Researcher: The target is a DUF1722 domain-containing protein from Staphylococcus.

Target sequence: MKERGRIELLWRTEKYRVLWYSHRTYDEIRERLKGDPSYKEIEKLIIQALKYEPKKNNIINSADHMWGYFKNEATSDEKKHYKKLKQEFKSGTRPASDLRDYLRELAQRYESEYLLESRILQ

Starting minibinder: MLSKKEKLKEEFKKKAKERGFEGVKDEEAKKLLEYYLHDLVDDYFHDNGDNVFTIKFVIDIVKEVIEQ

In silico complex, binder last:
């Protein structure tokens, strides 16, 4: 129980960073968490994921997960801006960091401590 | 007829109660409940590609679980 709580905290803070780097590893960790994994086991998978070069699809998928927390409360301008940033990132005219920075700004604006504690937005 | 969002709210409440969070007063336990609910929301989005939830949705469930 004490170890399981540590694992859940680790995963909560790392999941969007893992997804940013590796969709496969994200899914693998989700499957392991249905069982009784060790902390070391989950930590190793996270470290392994961070060694991949993040691909555009992974970055968009992770960004969309975080955006989902704002989507139904966001203003029209915020929705348009997120869509624009995503489009420009896909086309190669804007770096991935602009998506991350905007999501951090939204997490601050909407006071989401859950997202602000996520390693990807730190 | 309950909407999809209302059905999921009741499902997530039920899951939280089955996990032993009903009526918890401890601040650490309340935080763990909030984390658990966020994981359920994320799992739903990952599995379905659709996120109909807000930050308020999670907070409302926390309140209903701990104040029951």
């Amino acid at each position: 129980m004490k170890e399981r709580g540590r694992i859940e905290l680790l995963w909560r803070t790392e999941k969007y960073r893992v997804l940013w780097y590796s969709h496969r590893t994200y899914d693998e960790i989700r499957e392991r968490l249905k069982g009784d994994p060790s902390y070391k086991e989950i930590e190793k998978l996270i470290i392994q994921a961070l060694k991949y070069e993040p691909k555009k699809n992974n970055i968009i998928n992770s960004a969309d997960h975080m955006w989902g927390y704002f989507k139904n409360e966001a203003t029209s301008d915020e929705k348009k801006h997120y869509k624009k940033l995503k489009q420009e990132f896909k086309s190669g005219t804007r770096p991935a960091s602009d998506l991350r920075d905007y999501l951090r700004e939204l997490a601050q604006r909407y006071e989401s401590e859950y997202l602000l504690e996520s390693r990807i937005l730190q | 007829m309950l909407s999809k969002k209302e059905k999921l709210k009741e499902e997530f409440k039920k899951k939280a109660k089955e996990r032993g969070f009903e009526g918890v007063k401890d601040e650490e336990a309340k935080k763990l409940l909030e984390y658990y609910l966020h994981d359920l929301v994320d799992d739903y989005f990952h599995d379905n590609g659709d996120n109909v939830f807000t930050i308020k949705f999670v907070i409302d469930i926390v309140k209903e679980v701990i104040e029951q």

All structures and outcomes here are computed predictions, with no binding measured.

Do the binder mutations H38L and D42L weaken the predicted interaction?

Modeller: Yes, they weaken it, so the starting design remains the incumbent. Two polar side chains on helix 2 become leucines, giving up their capacity for hydrogen bonds. Neither design docks reliably, so contacts cannot explain the result.

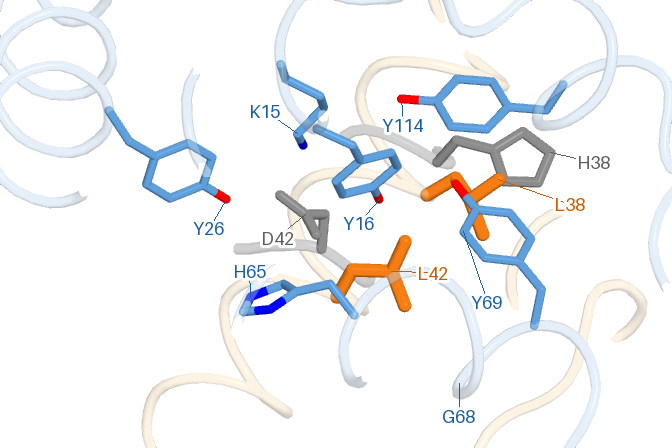
H38L and D42L with target K15, Y16, Y69 and Y114, showing old side chains in gray, new ones in orange and target residues in blue. In every panel, a dashed line is a polar contact in that particular model; some don't hold up in repeat predictions, and the text doesn't count them.

Researcher: Is the mutant with D42N and H46F expected to bind more strongly than the incumbent, or more weakly?

Modeller: More weakly. Helix 2 loses a negative charge and trades a polar ring for a hydrophobic one. Its placement remains uncertain, and neither mutation can be blamed alone.

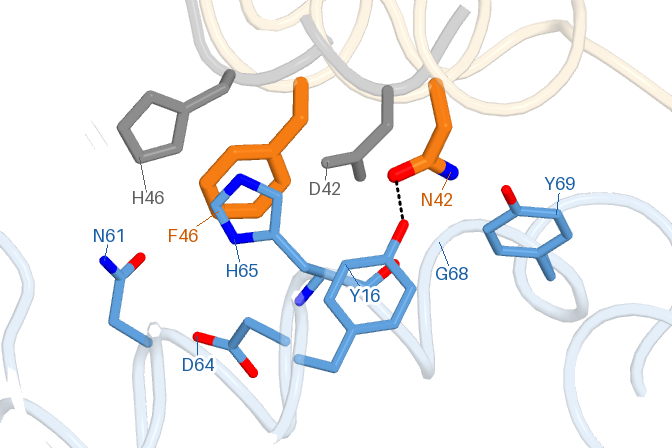
D42N and H46F, with the old binder overlaid on the new pose, and target Y16, H65 and Y69.

Researcher: True or false: the N51Y mutant and the incumbent bind about equally.

Modeller: False; the mutant is predicted to bind worse. A small amide in a binder loop becomes a bulky aromatic, but there is no dependable complex to show why that hurts.

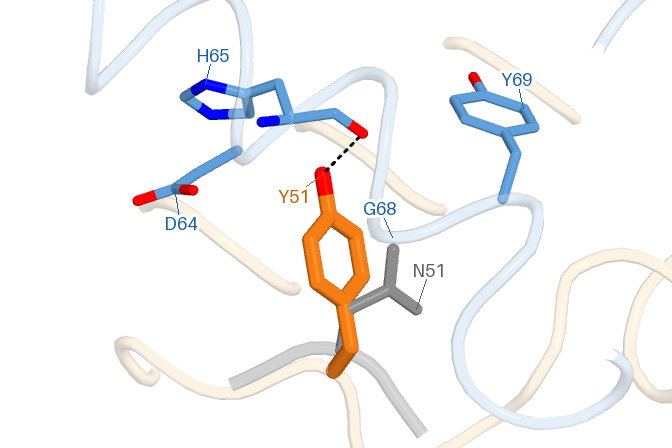
N51Y with target D64, H65, G68 and Y69.

Researcher: Tell me plainly whether H38G helps or harms binding.

Modeller: It harms predicted binding. Glycine removes the side chain and tends to destabilize helices. Either could matter in helix 2, though the docking is too uncertain to tell.

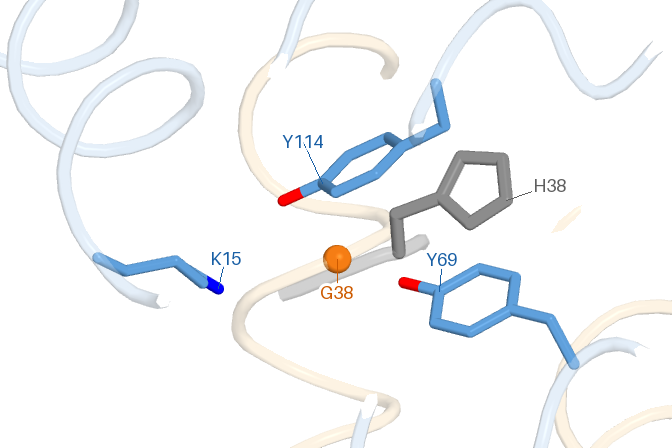
H38G with target K15, Y69 and Y114.

Researcher: Could F45K give the binder a tighter hold?

Modeller: No, the computed hold is looser. An aromatic ring on helix 2 becomes a flexible, positive side chain, with no trustworthy contacts before or after.

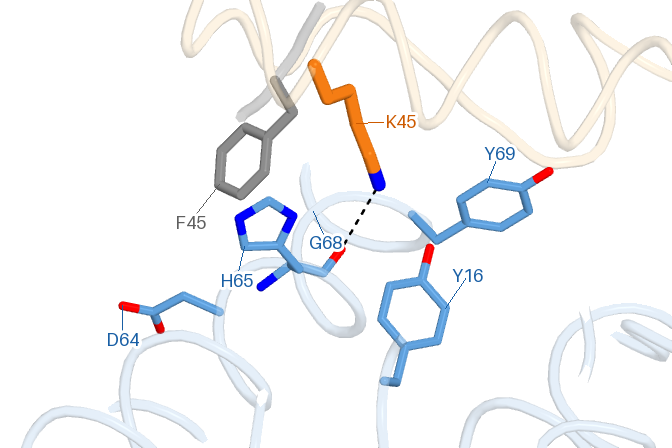
F45K with target Y16, D64, H65 and Y69.

Researcher: Does V41F weaken the interaction?

Modeller: Yes, it is predicted to. This helix 2 position stays hydrophobic but grows much larger. The binding arrangement is still unresolved, leaving the cause open.

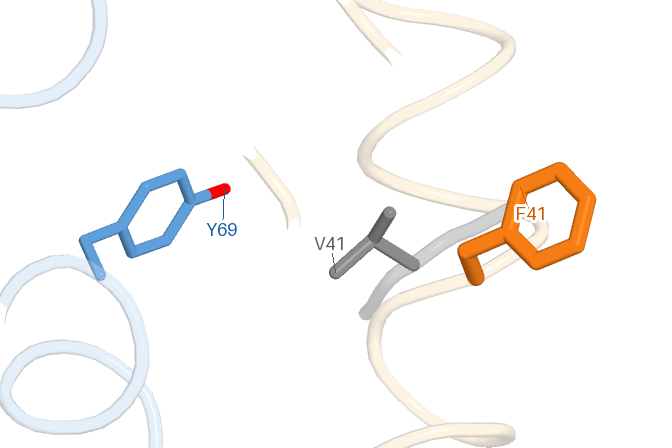
V41F with target Y69.

Researcher: Which better describes the mutant with D42K and D43Y: a stronger binder or a weaker one?

Modeller: A weaker one in the prediction, so the starting design is still the incumbent. Neighbouring acids on helix 2 become a base and an aromatic, and again the binder finds no convincing position.

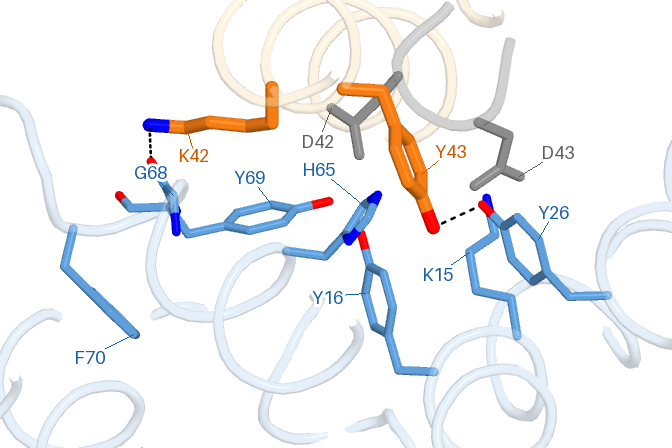
D42K and D43Y, with the old binder overlaid on the new pose, and target K15, Y16, Y26 and Y69.

Researcher: I claim the mutant with E28L and D39N binds about as well as the incumbent. True or false?

Modeller: False; it is predicted to bind better and becomes the incumbent. Both mutations lie on helix 2, which now has a defined position. Binder N39 hydrogen-bonds to target E8 and K15, while binder L28 makes no consistent contact. A neutral amide plausibly suits target E8 better than another acid does, although the mutations arrive together and neither earns sole credit.

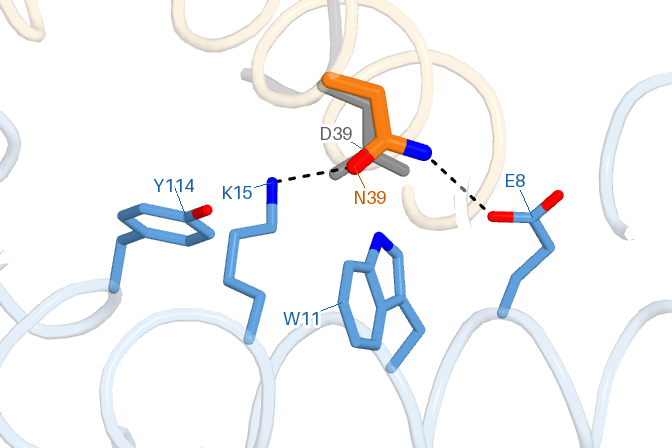
D39N with target E8, W11, K15 and Y114.

Researcher: Does H38Q help or harm binding?

Modeller: It helps predicted binding and is carried forward. On helix 2, H38 hydrogen-bonds to target Y69 and rests against target Y69 and Y114. Glutamine retains the bond and the Y114 contact.

The binder also shifts. Its R19 now lies against target R4 and hydrogen-bonds to the backbone of target L33 and K34. In exchange, binder D42 loses its bond to target H65, and binder D43 and F45 stop packing against target R30 and D64, respectively. A flexible polar side chain may permit this seating. Glycine and leucine, tried here earlier, offer no such side-chain hydrogen bond, though both appear in a different background.

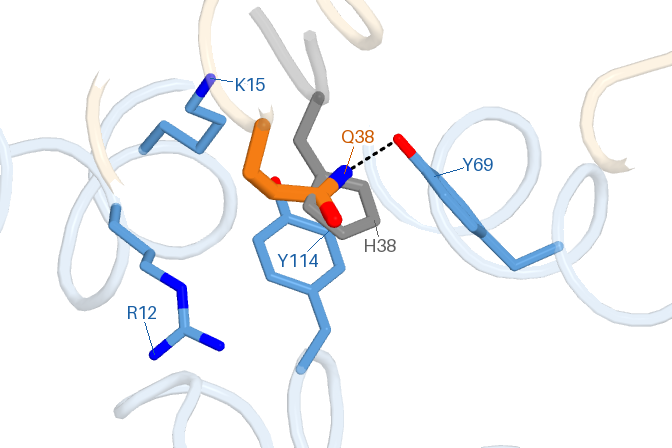
H38Q with target R12, K15, Y69 and Y114.

Researcher: Could Q38P tighten the hold?

Modeller: No, the modelled hold is far looser, so Q38 stays. Proline cannot reproduce glutamine's hydrogen bond to target Y69, and it lacks the backbone hydrogen that sustains a helix. It probably distorts helix 2, and the binder no longer docks reliably.

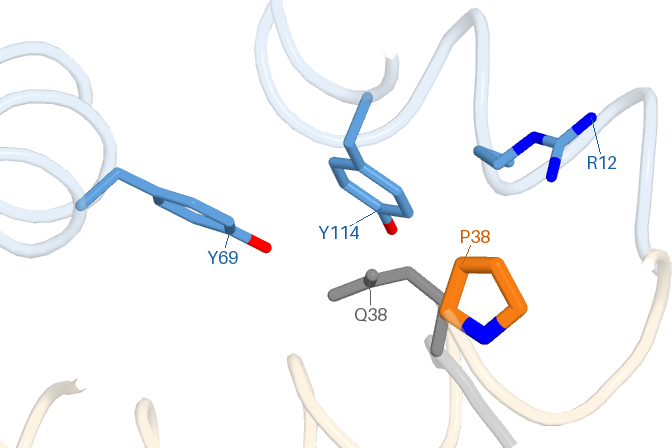
Q38P with target R12, Y69 and Y114.

Researcher: Do R19Y and I55E together weaken the interaction?

Modeller: Yes, the predicted interaction is much weaker, and neither is kept. From helix 1, binder R19 forms a salt bridge with target D36 and hydrogen-bonds to the backbone of target L33, K34 and G35. Tyrosine finds no lasting partner.

On helix 3, binder I55 sits against target G68 and Y69. E55 instead hydrogen-bonds to target S112 and the backbone of E113 and Y114, while binder F45 settles against target H65, G68 and Y69. These new contacts apparently fail to compensate, but either mutation could drive the loss.

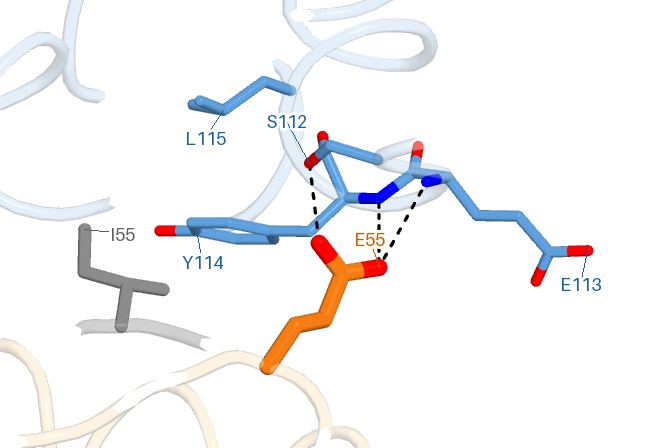
I55E, with the old binder overlaid on the new pose, and target S112, E113, Y114 and L115.

Researcher: Is R19Y combined with D50E a stronger binder than the incumbent, or a weaker one?

Modeller: A far weaker one by prediction, so it is dropped. Besides removing the arginine, it lengthens the binder loop acid that forms a salt bridge with target K71. No credible pose remains. R19Y is a reasonable suspect, since both mutants carrying it fare badly, but neither isolates it.

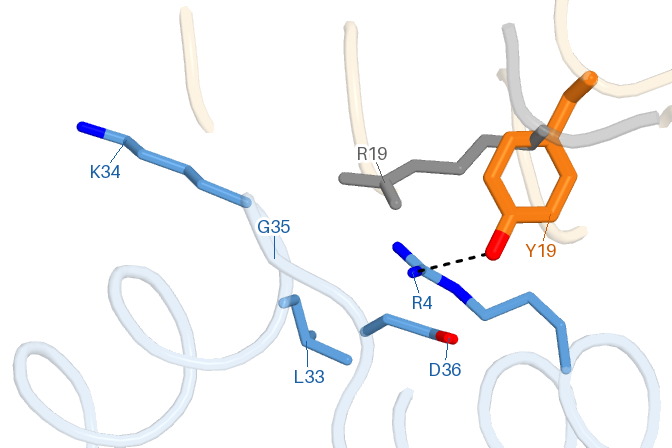
R19Y with target R4, L33, K34, G35 and D36.

Researcher: True or false: I59L leaves binding about equal to the incumbent's.

Modeller: False; predicted binding improves, and this becomes the incumbent. Both side chains reach from helix 3 to touch target Y69. Elsewhere, binder Q38 switches its hydrogen bond from target Y69 to R12, binder Y35 leaves target E8, and binder E34 approaches the similarly charged target E113. These mixed changes do not clearly explain the gain. Leucine's different branching or greater preference for helices may contribute.

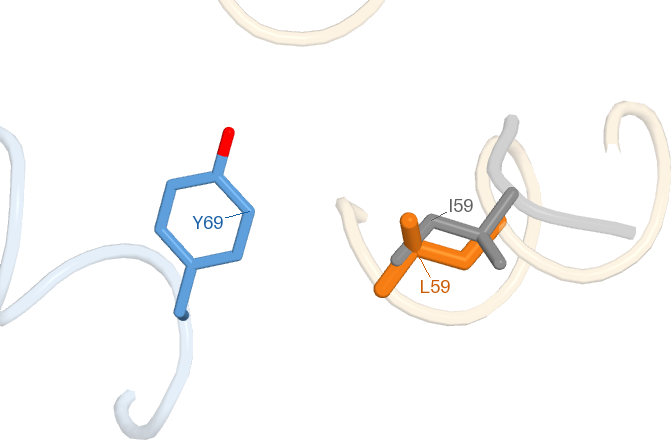
I59L with target Y69.

Researcher: Tell me plainly whether L28E with I55K helps or harms.

Modeller: The pair helps in the prediction, and both are kept. Binder position 28 returns to glutamate, going from no regular contact to just brushing target K2. Binder K55 preserves isoleucine's packing against target G68 and Y69 and adds a hydrogen bond to the backbone of target H65. Lysine may suit this spot because its long hydrocarbon stem packs while its tip donates a bond, though its effect is not isolated.

Binder V41 and D42 also engage target Y69, binder Y35 regains target E8, and binder E34 moves away from target E113. Binder F21 loses contact with target R4 and G5.

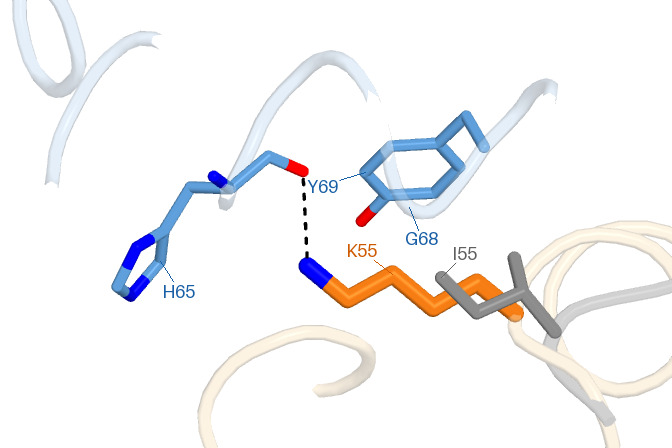
I55K with target H65, G68 and Y69.

Researcher: Could Y35V with N39E give a tighter hold?

Modeller: No, a much looser hold is expected, and the incumbent stands. On helix 2, V35 still touches target E8, L9 and R12, but offers less surface than tyrosine. Binder N39 hydrogen-bonds to the side chain and backbone of target E8 and nestles against target W11 and R12. E39 exchanges all that for a salt bridge with target K15.

The binder shifts, and its R19 abandons the backbone of target L33, K34 and G35, pairing with target E8 instead. Repulsion between the new acid and E8 could be responsible, as could losing the ring.

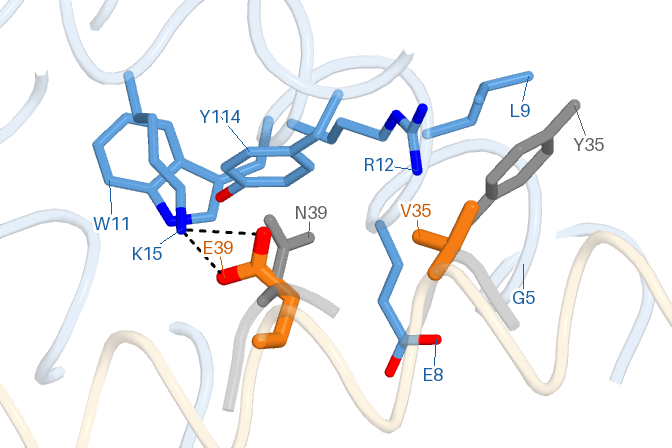
Y35V and N39E with target E8, L9, W11, R12 and K15.

Researcher: Do R19K and N39S weaken the interaction?

Modeller: Yes, the computed interaction weakens greatly, so neither is adopted. The binder loses any well-defined placement. Lysine keeps the charge at binder position 19 but lacks arginine's broad array of hydrogen-bond donors for the target backbone. Serine stays polar but may be too short to engage target E8 as asparagine does. Their contributions cannot be separated.

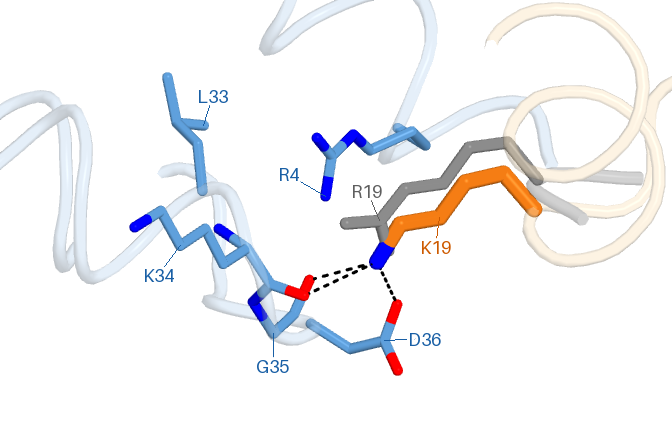
R19K with target R4, L33, K34, G35 and D36.

Researcher: Which design is best overall?

Modeller: The one carrying H38Q, D39N, I55K and I59L, with position 28 back at its original glutamate. It is predicted to bind far better than the start, through a confidently modelled interface.

Its sequence is: MLSKKEKLKEEFKKKAKERGFEGVKDEEAKKLLEYYLQNLVDDYFHDNGDNVFTKKFVLDIVKEVIEQ

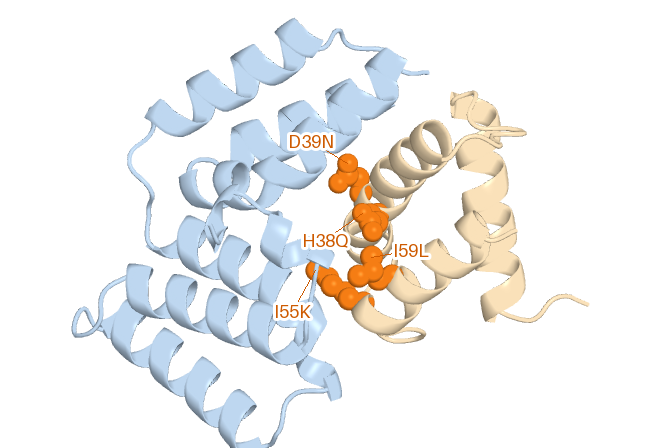
The final complex, with the target pale blue, the binder pale orange and side chains that differ from the start as orange spheres.

Researcher: What does this target want from a binder?

Modeller: The predictions favor a largely polar helix 2 face, with neutral amides at 38 and 39. Q38 bonds to target R12, and N39 to target E8, beside an aromatic Y35 lying across target E8, L9 and R12. Further along, binder acids D42 and D43 pair with target K15 and R30, and binder H46 bonds to target Y26 and H65.

On one flank, they favor arginine at binder position 19, reaching target D36 and the neighbouring backbone. On the other, binder D50 pairs with target K71, while hydrophobic V41 and L59 and the stem of K55 gather around target Y69. Only the choices at 38 and 59 rest on improvements from single mutations; the others are inferred mainly from contacts and paired changes.

The predictions argue against proline or glycine at 38 and, less directly, against acids at 39 or 55 and replacing R19 or D42. Adding hydrophobic bulk at 38, 41, 42 or 46 does not rescue the starting design. They favor matching the target's charges and hydrogen-bonding groups, with nonpolar packing around its Y69.